# Designing a minibinder for a DUF1659 domain-containing protein

The binder covers a largely hydrophobic helix face, with neighboring strands and loops, on a DUF1659 domain-containing protein from Carnobacteriaceae.

Target sequence: MQKEWTKGAIEVHFEDAANEKTLKRSYSNTINSVTDEQVEGFSAALESLTSLPYVQSVMVEEYTYTR

Starting binder, 93 residues: GFRIEITREKTKKGIRIIAELFDEDDDPIMGTIAEGKSAKEAKKNLMKDLKIDVKVLKSAFKLMTDSPKELKKFNKEQERNKKIRIKALKKLQ

Co-folded model of the target and the binder:
Amino acid sequence: MQKEWTKGAIEVHFEDAANEKTLKRSYSNTINSVTDEQVEGFSAALESLTSLPYVQSVMVEEYTYTR
Amino acid sequence: GFRIEITREKTKKGIRIIAELFDEDDDPIMGTIAEGKSAKEAKKNLMKDLKIDVKVLKSAFKLMTDSPKELKKFNKEQERNKKIRIKALKKLQ
Repeated sequence: MQKEWTKGAIEVHFEDAANEKTLKRSYSNTINSVTDEQVEGFSAALESLTSLPYVQSVMVEEYTYTR
Repeated sequence: GFRIEITREKTKKGIRIIAELFDEDDDPIMGTIAEGKSAKEAKKNLMKDLKIDVKVLKSAFKLMTDSPKELKKFNKEQERNKKIRIKALKKLQ
């Protein structure tokens, strides 16, 4: 089988007041080689646009396996 | 015109007040939601969030994409949001 990275996205999560809901901001079509520093920088920049508490950032990456 | 909607949420830790900015079509404006212990505090936090420049966010996203189309789309969205924020600041002050 051949493994191929096909797409990436970043999700940045913030806490809402109820603690039962997470506010998610998703941005698709990222590059394959997003670094930890780039995740930190983007997350910090997005965090600066809101007073809601930051929770976490998630890199979502998709791989396709073909024969 | 735009408006601020105040909502009260009962949580395990007590009552939280949410301020959210809506545009003239009653659509929520992305990144314009804040909370506080009172309506006054929630509004204060919302007004602080409206002052933030989007230049850093645009620069950060540029590093994470190699698609000119996606970069243009992202930048256009952030500039639209910035214009709405400036208009809201002027009317809410």

The binder's first helix lies along target Gln38, Phe42, Ala45, Leu46 and Leu49, while its second helix meets target Tyr27 and Asn29. All structures and outcomes here are computed, and none has been confirmed by experiment.

Each step mutates the reference, meaning the best design so far. Residues belong to the binder unless marked as the target's.

## The first helix and its flanks

Problem 1: What do Arg8Lys and Asp49Thr do?

Solution: The pair is predicted to be harmless, but is not kept. In the first helix, Asp49 touches target Leu49 and Thr50 and hydrogen-bonds to target Ser51. Thr49 retains only the leucine contact, while Met30 and Met64 gain packing that may compensate. Position 8 has no lasting target contact either way.

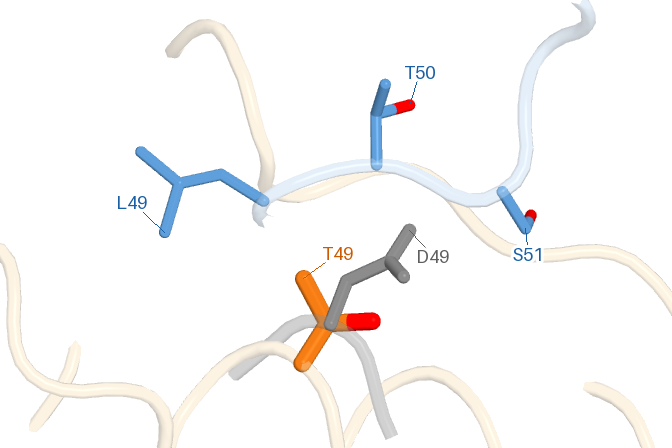
Asp49Thr beside target Leu49, Thr50 and Ser51, with the old side chain gray, the new one orange and target residues blue. Here and below, any dashes link polar atoms that lie close in one sampled model; only those that persist from model to model count as bonds in the text.

Problem 2: How does the binder fare with Asp66Leu and Glu70Tyr?

Solution: Predicted affinity is lower. Loop residue Asp66 rests against target Ile31, and Glu70, in the second helix, hydrogen-bonds to target Asn29. The variant cannot be placed reliably, so a preference for polar side chains here is only an inference.

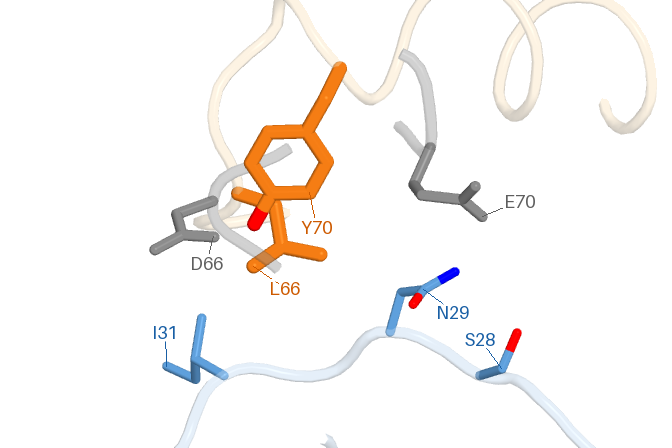
Glu70Tyr and Asp66Leu overlaid on the reference pose, near target Ser28, Asn29 and Ile31.

Problem 3: What follows from Asn45His and Val56Ile?

Solution: The modelled interaction is about as strong as before, and the reference stands. Within the first helix, the larger Ile56 sits against target Ala45, which valine only grazes, while His45 loses asparagine's faint contact with target Ser51. These changes may be minor or may cancel.

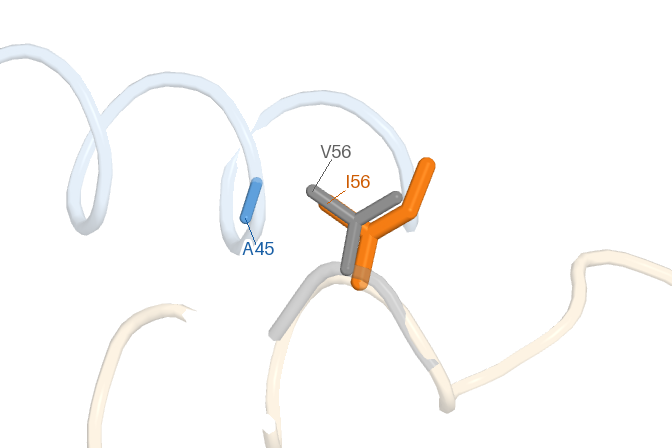
Val56Ile next to target Ala45.

Problem 4: What is the effect of Leu46Ala, Asp49Asn and Arg85Ile?

Solution: The combination is computed to be unfavorable. In the reference, Asp49 hydrogen-bonds to target Ser51, Arg85 brushes target Leu49, and Leu46 has no stable target partner. Shortening Leu46 might loosen the binder's own fold, but the variant's position is uncertain and no mutation can be singled out.

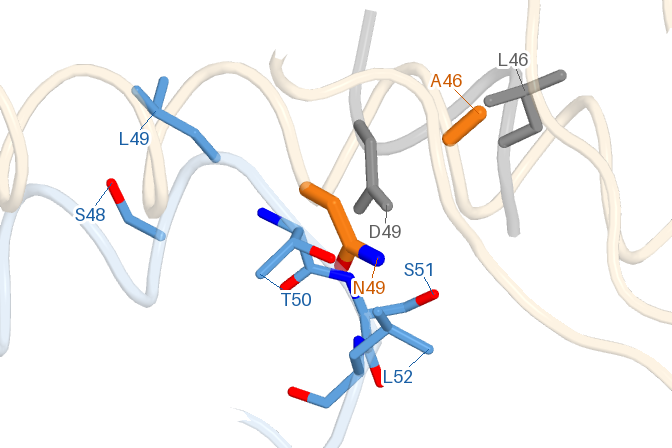
Asp49Asn and Leu46Ala overlaid on the reference pose, with target Ser48 through Leu52.

## The hydrophobic face around target Phe42

Problem 5: What happens with Phe61Ser and Leu63Pro?

Solution: The variant is a poorer predicted binder, with no dependable placement. Phe61 originally lies against target Phe42, and the Leu63 backbone hydrogen-bonds to target Gln38. Serine removes an aromatic surface and proline tends to distort helices, so either could contribute.

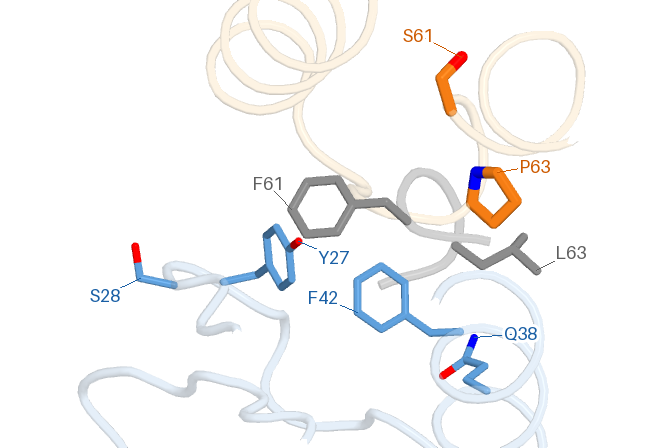
Leu63Pro and Phe61Ser overlaid on the reference pose, near target Tyr27, Gln38 and Phe42.

Problem 6: What do Ile33Glu, Phe61Val and Leu63Pro do together?

Solution: They are predicted to be harmful, and the new contacts are unresolved. Ile33, in the third strand, touches target Leu52 and forms a backbone hydrogen bond to target Thr50. Glutamate would put charge beside that leucine, and valine would offer target Phe42 less surface. Proline is again a suspect, though not isolated.

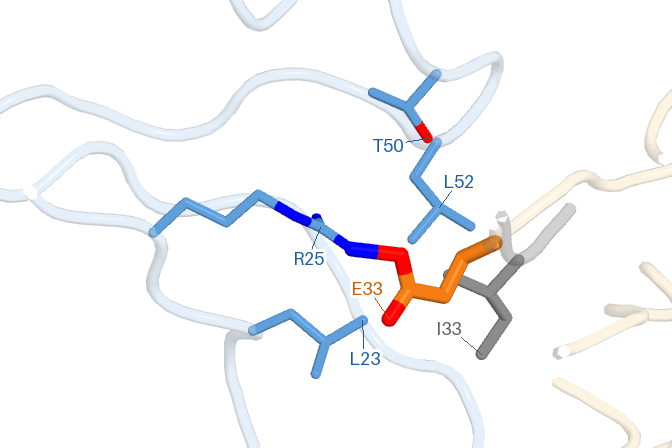
Ile33Glu among target Leu23, Arg25, Thr50 and Leu52.

Problem 7: How do Ile52Phe and Leu57Tyr affect the design?

Solution: The modelled interaction gets weaker. Ile52 meets target Ser48 and Leu49, while Leu57 nestles among target Phe42, Ala45 and Leu46. Aromatic rings may be too bulky between these helices, although no trustworthy arrangement emerges to show it.

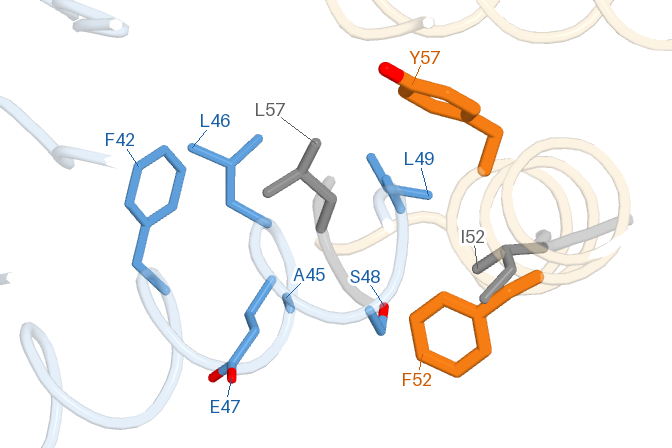
Ile52Phe and Leu57Tyr overlaid on the reference pose, facing target Phe42 and Ala45 through Leu49.

Problem 8: What comes of Glu9His and Met64Phe?

Solution: Predicted affinity is lower, and the binding geometry is uncertain. Glu9, in the first strand, touches target Ala17. Met64 reaches among target Ile10, Val34, Gln38 and Phe42, and its backbone hydrogen-bonds to that of target Ile31. A rigid ring plausibly fits this pocket less well than flexible methionine.

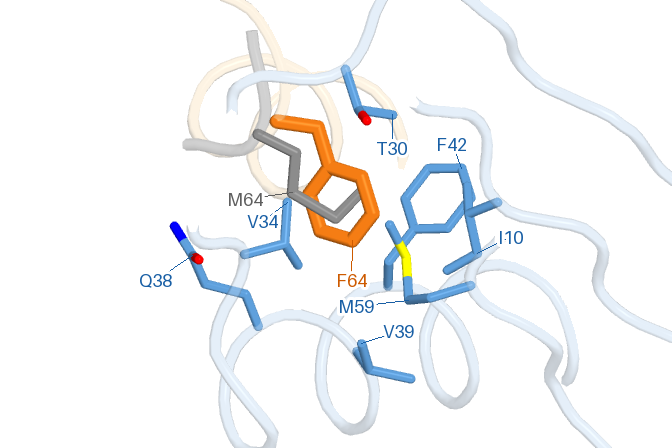
Met64Phe amid target residues including Ile10, Val34, Gln38 and Phe42.

Problem 9: What changes with Val56Thr, Leu57Phe and Glu70Leu?

Solution: This set is computed to be unfavorable and yields no reliable complex. Threonine adds polarity near target Ala45, phenylalanine may crowd the space Leu57 fills beside target Phe42, and leucine cannot reproduce the Glu70 side-chain hydrogen bond to target Asn29. Their effects cannot be separated.

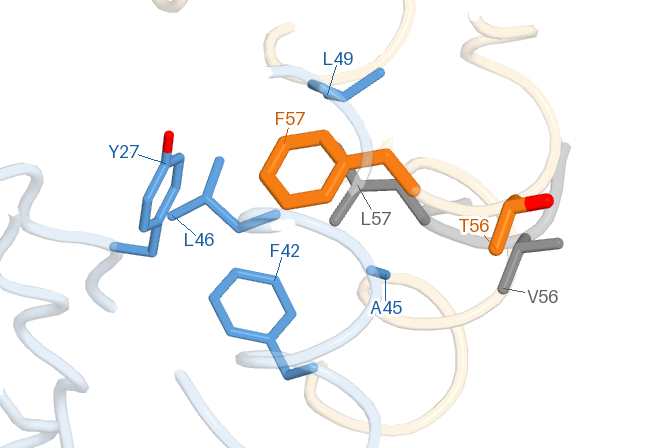
Leu57Phe and Val56Thr with target Tyr27, Phe42, Ala45, Leu46 and Leu49.

Problem 10: How does the design respond to Lys12Phe, Ala60Glu and Leu63Phe?

Solution: Predicted affinity is essentially unchanged, so the starting design remains the reference. Glu60 keeps alanine's contact with target Phe42 and adds target Gly41. Phe63 stops leaning on target Gln38 but preserves the backbone hydrogen bond, suggesting that leucine's packing is dispensable. Loop position 12 makes no persistent contact before or after.

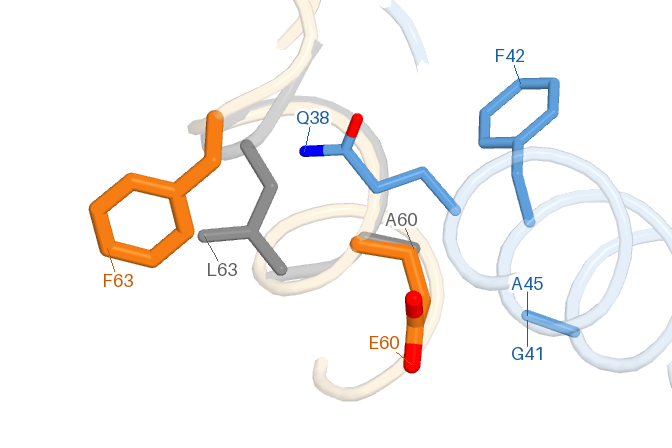
Ala60Glu and Leu63Phe beside target Gln38, Gly41, Phe42 and Ala45.

Problem 11: What results from Asp53His and Leu63Gly?

Solution: The modelled interaction gets much stronger, and this variant becomes the reference. Asp53 only skims target Leu49, whereas His53 settles against target Ser48 and Leu49. Gly63 gives up side-chain packing but keeps the backbone hydrogen bond to target Gln38.

The binder also shifts. Glu20 gains a hydrogen bond to target Ser51, and Asp27 forms a salt bridge with target Lys21 while nearing the like-charged target Asp16. Arg16 leaves target Ala17, and Ile33 leaves target Thr50 and Leu52. Histidine may suit a leucine neighbor better than aspartate does, and glycine may allow the shift, but the credit belongs to the pair.

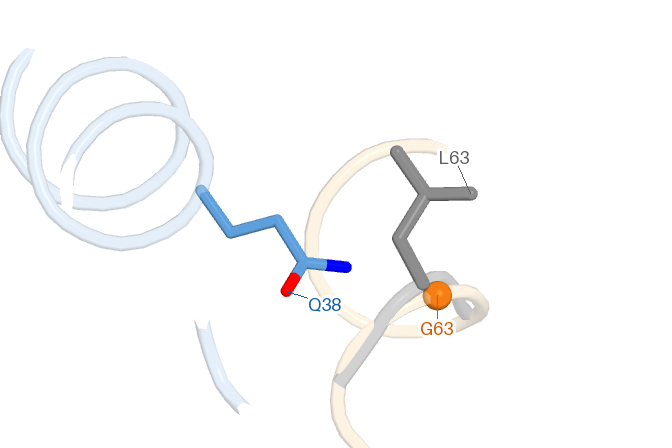
Leu63Gly next to target Gln38.

## The interface edges and the pocket at target Ile10

Problem 12: What do Glu20Lys, Asp66Glu and Arg85Leu do?

Solution: They are predicted to be helpful, and all three enter the reference. In the second strand, Lys20 trades a hydrogen bond to target Ser51 for simple packing. Glu66 touches target Ile31 as aspartate does, and Leu85 loses arginine's marginal contact with target Leu49. These contacts do not explain the gain.

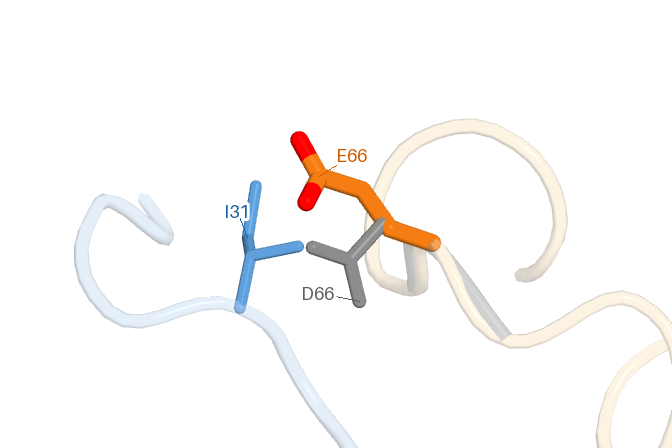
Asp66Glu beside target Ile31.

Problem 13: What is the effect of Ile29Trp and Met64Tyr?

Solution: The variant is a far poorer predicted binder and cannot be positioned with confidence. Ile29, in the third strand, scarcely reaches target Arg25, while Met64 occupies the pocket by target Ile10 and Val34. Tyrosine would bring both a ring and a hydroxyl there. Crowding would agree with step 8, though tryptophan may also contribute.

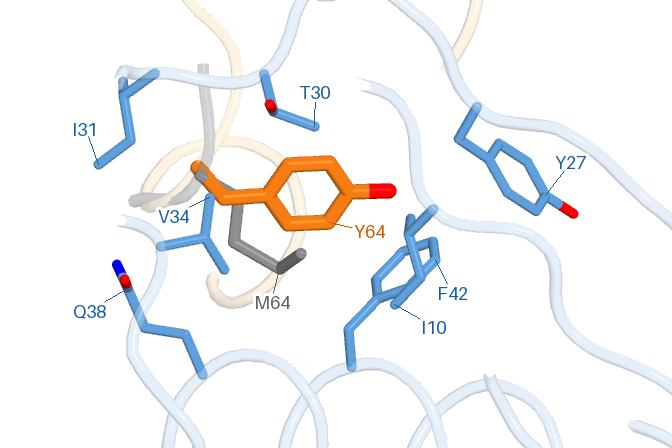
Met64Tyr among target residues including Ile10, Ile31, Val34, Gln38 and Phe42.

## Around target Tyr27 and Ser51

Problem 14: What happens with Lys20Glu and Phe74Leu?

Solution: The pair is computed to be roughly neutral and is not carried forward. Glu20 replaces lysine's packing with hydrogen bonds to target Thr50 and Ser51. In the second helix, Phe74 spans target Tyr27 and Phe42, but the smaller Leu74 reaches only the tyrosine. A polar gain may offset a hydrophobic loss.

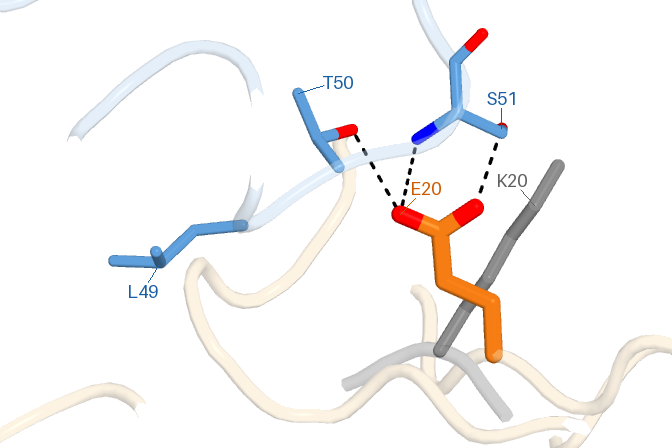
Lys20Glu near target Leu49, Thr50 and Ser51.

Problem 15: How does the binder fare with Arg3Thr, Asp49Thr and Phe74Leu?

Solution: Predicted affinity is much lower. Leu74 again keeps target Tyr27 and loses target Phe42, now without Glu20 to compensate. Positions 3 and 49 have no lasting target contact before or after, so any effect there may act through the binder's fold. Asp49Thr and Phe74Leu each appear in an earlier neutral step, and the contacts alone do not explain so large a drop.

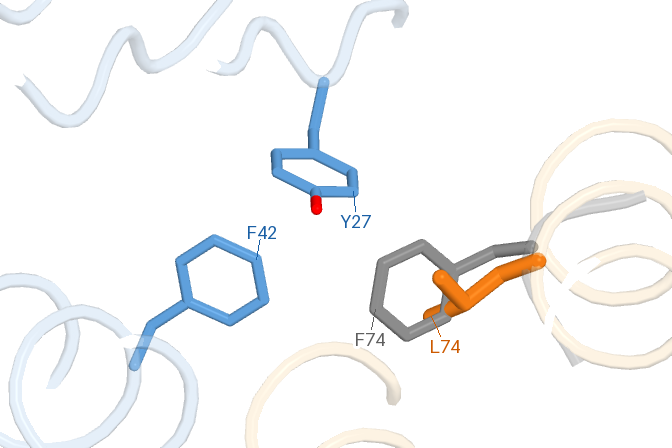
Phe74Leu facing target Tyr27 and Phe42.

Problem 16: What follows from Phe61Leu, Met64Ala and Thr65Ile?

Solution: These mutations are predicted to be very harmful, leaving no credible placement. In the reference, Phe61 meets target Tyr27 and Phe42, Met64 fills its pocket, and loop residue Thr65 hydrogen-bonds to the backbone of target Asn29. Together, the replacements probably reduce packing, empty the pocket and remove a bonding hydroxyl.

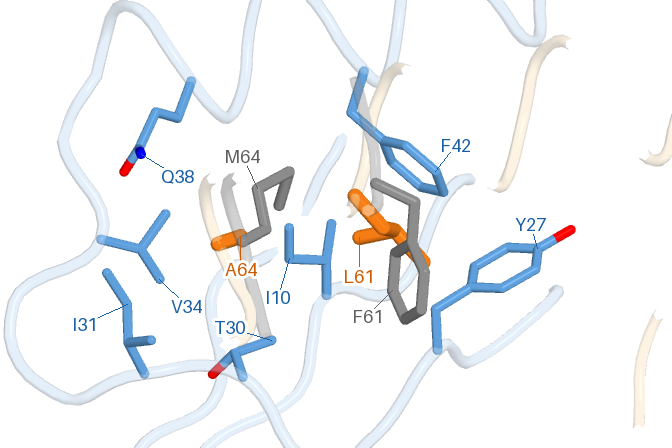
Met64Ala and Phe61Leu with target residues including Ile10, Tyr27, Val34 and Phe42.

## The whole interface

The best design comes from step 12 and is a far better predicted binder than the start, with a confidently modelled interface. It carries Glu20Lys, Asp53His, Leu63Gly, Asp66Glu and Arg85Leu.

Final sequence: GFRIEITREKTKKGIRIIAKLFDEDDDPIMGTIAEGKSAKEAKKNLMKDLKIHVKVLKSAFKGMTESPKELKKFNKEQERNKKILIKALKKLQ

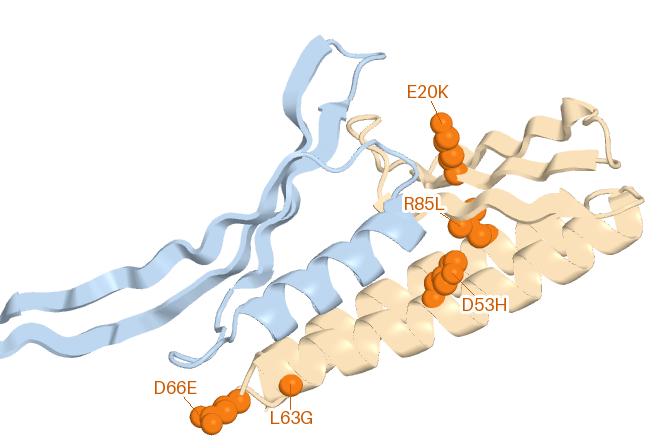
The final complex, with the target pale blue, the binder pale orange and side chains that differ from the start as orange spheres.

The predictions favor a hydrophobic cluster around target Phe42: aliphatic Leu57, aromatic Phe61, flexible Met64 in the pocket and, less certainly, Phe74. They also favor His53 against target Ser48 and Leu49, paired with Gly63, whose backbone bonds to target Gln38. At the edge, they favor polar Thr65 and Glu70 for hydrogen bonds to target Asn29. Positions 20, 56 and 60 appear more permissive.

The predictions disfavor aromatic rings at 57 or 64, smaller side chains at 61 or 64, proline at 63 and hydrophobic replacements at 70. Each of these lessons comes from combined mutations, so it remains an inference about the individual position.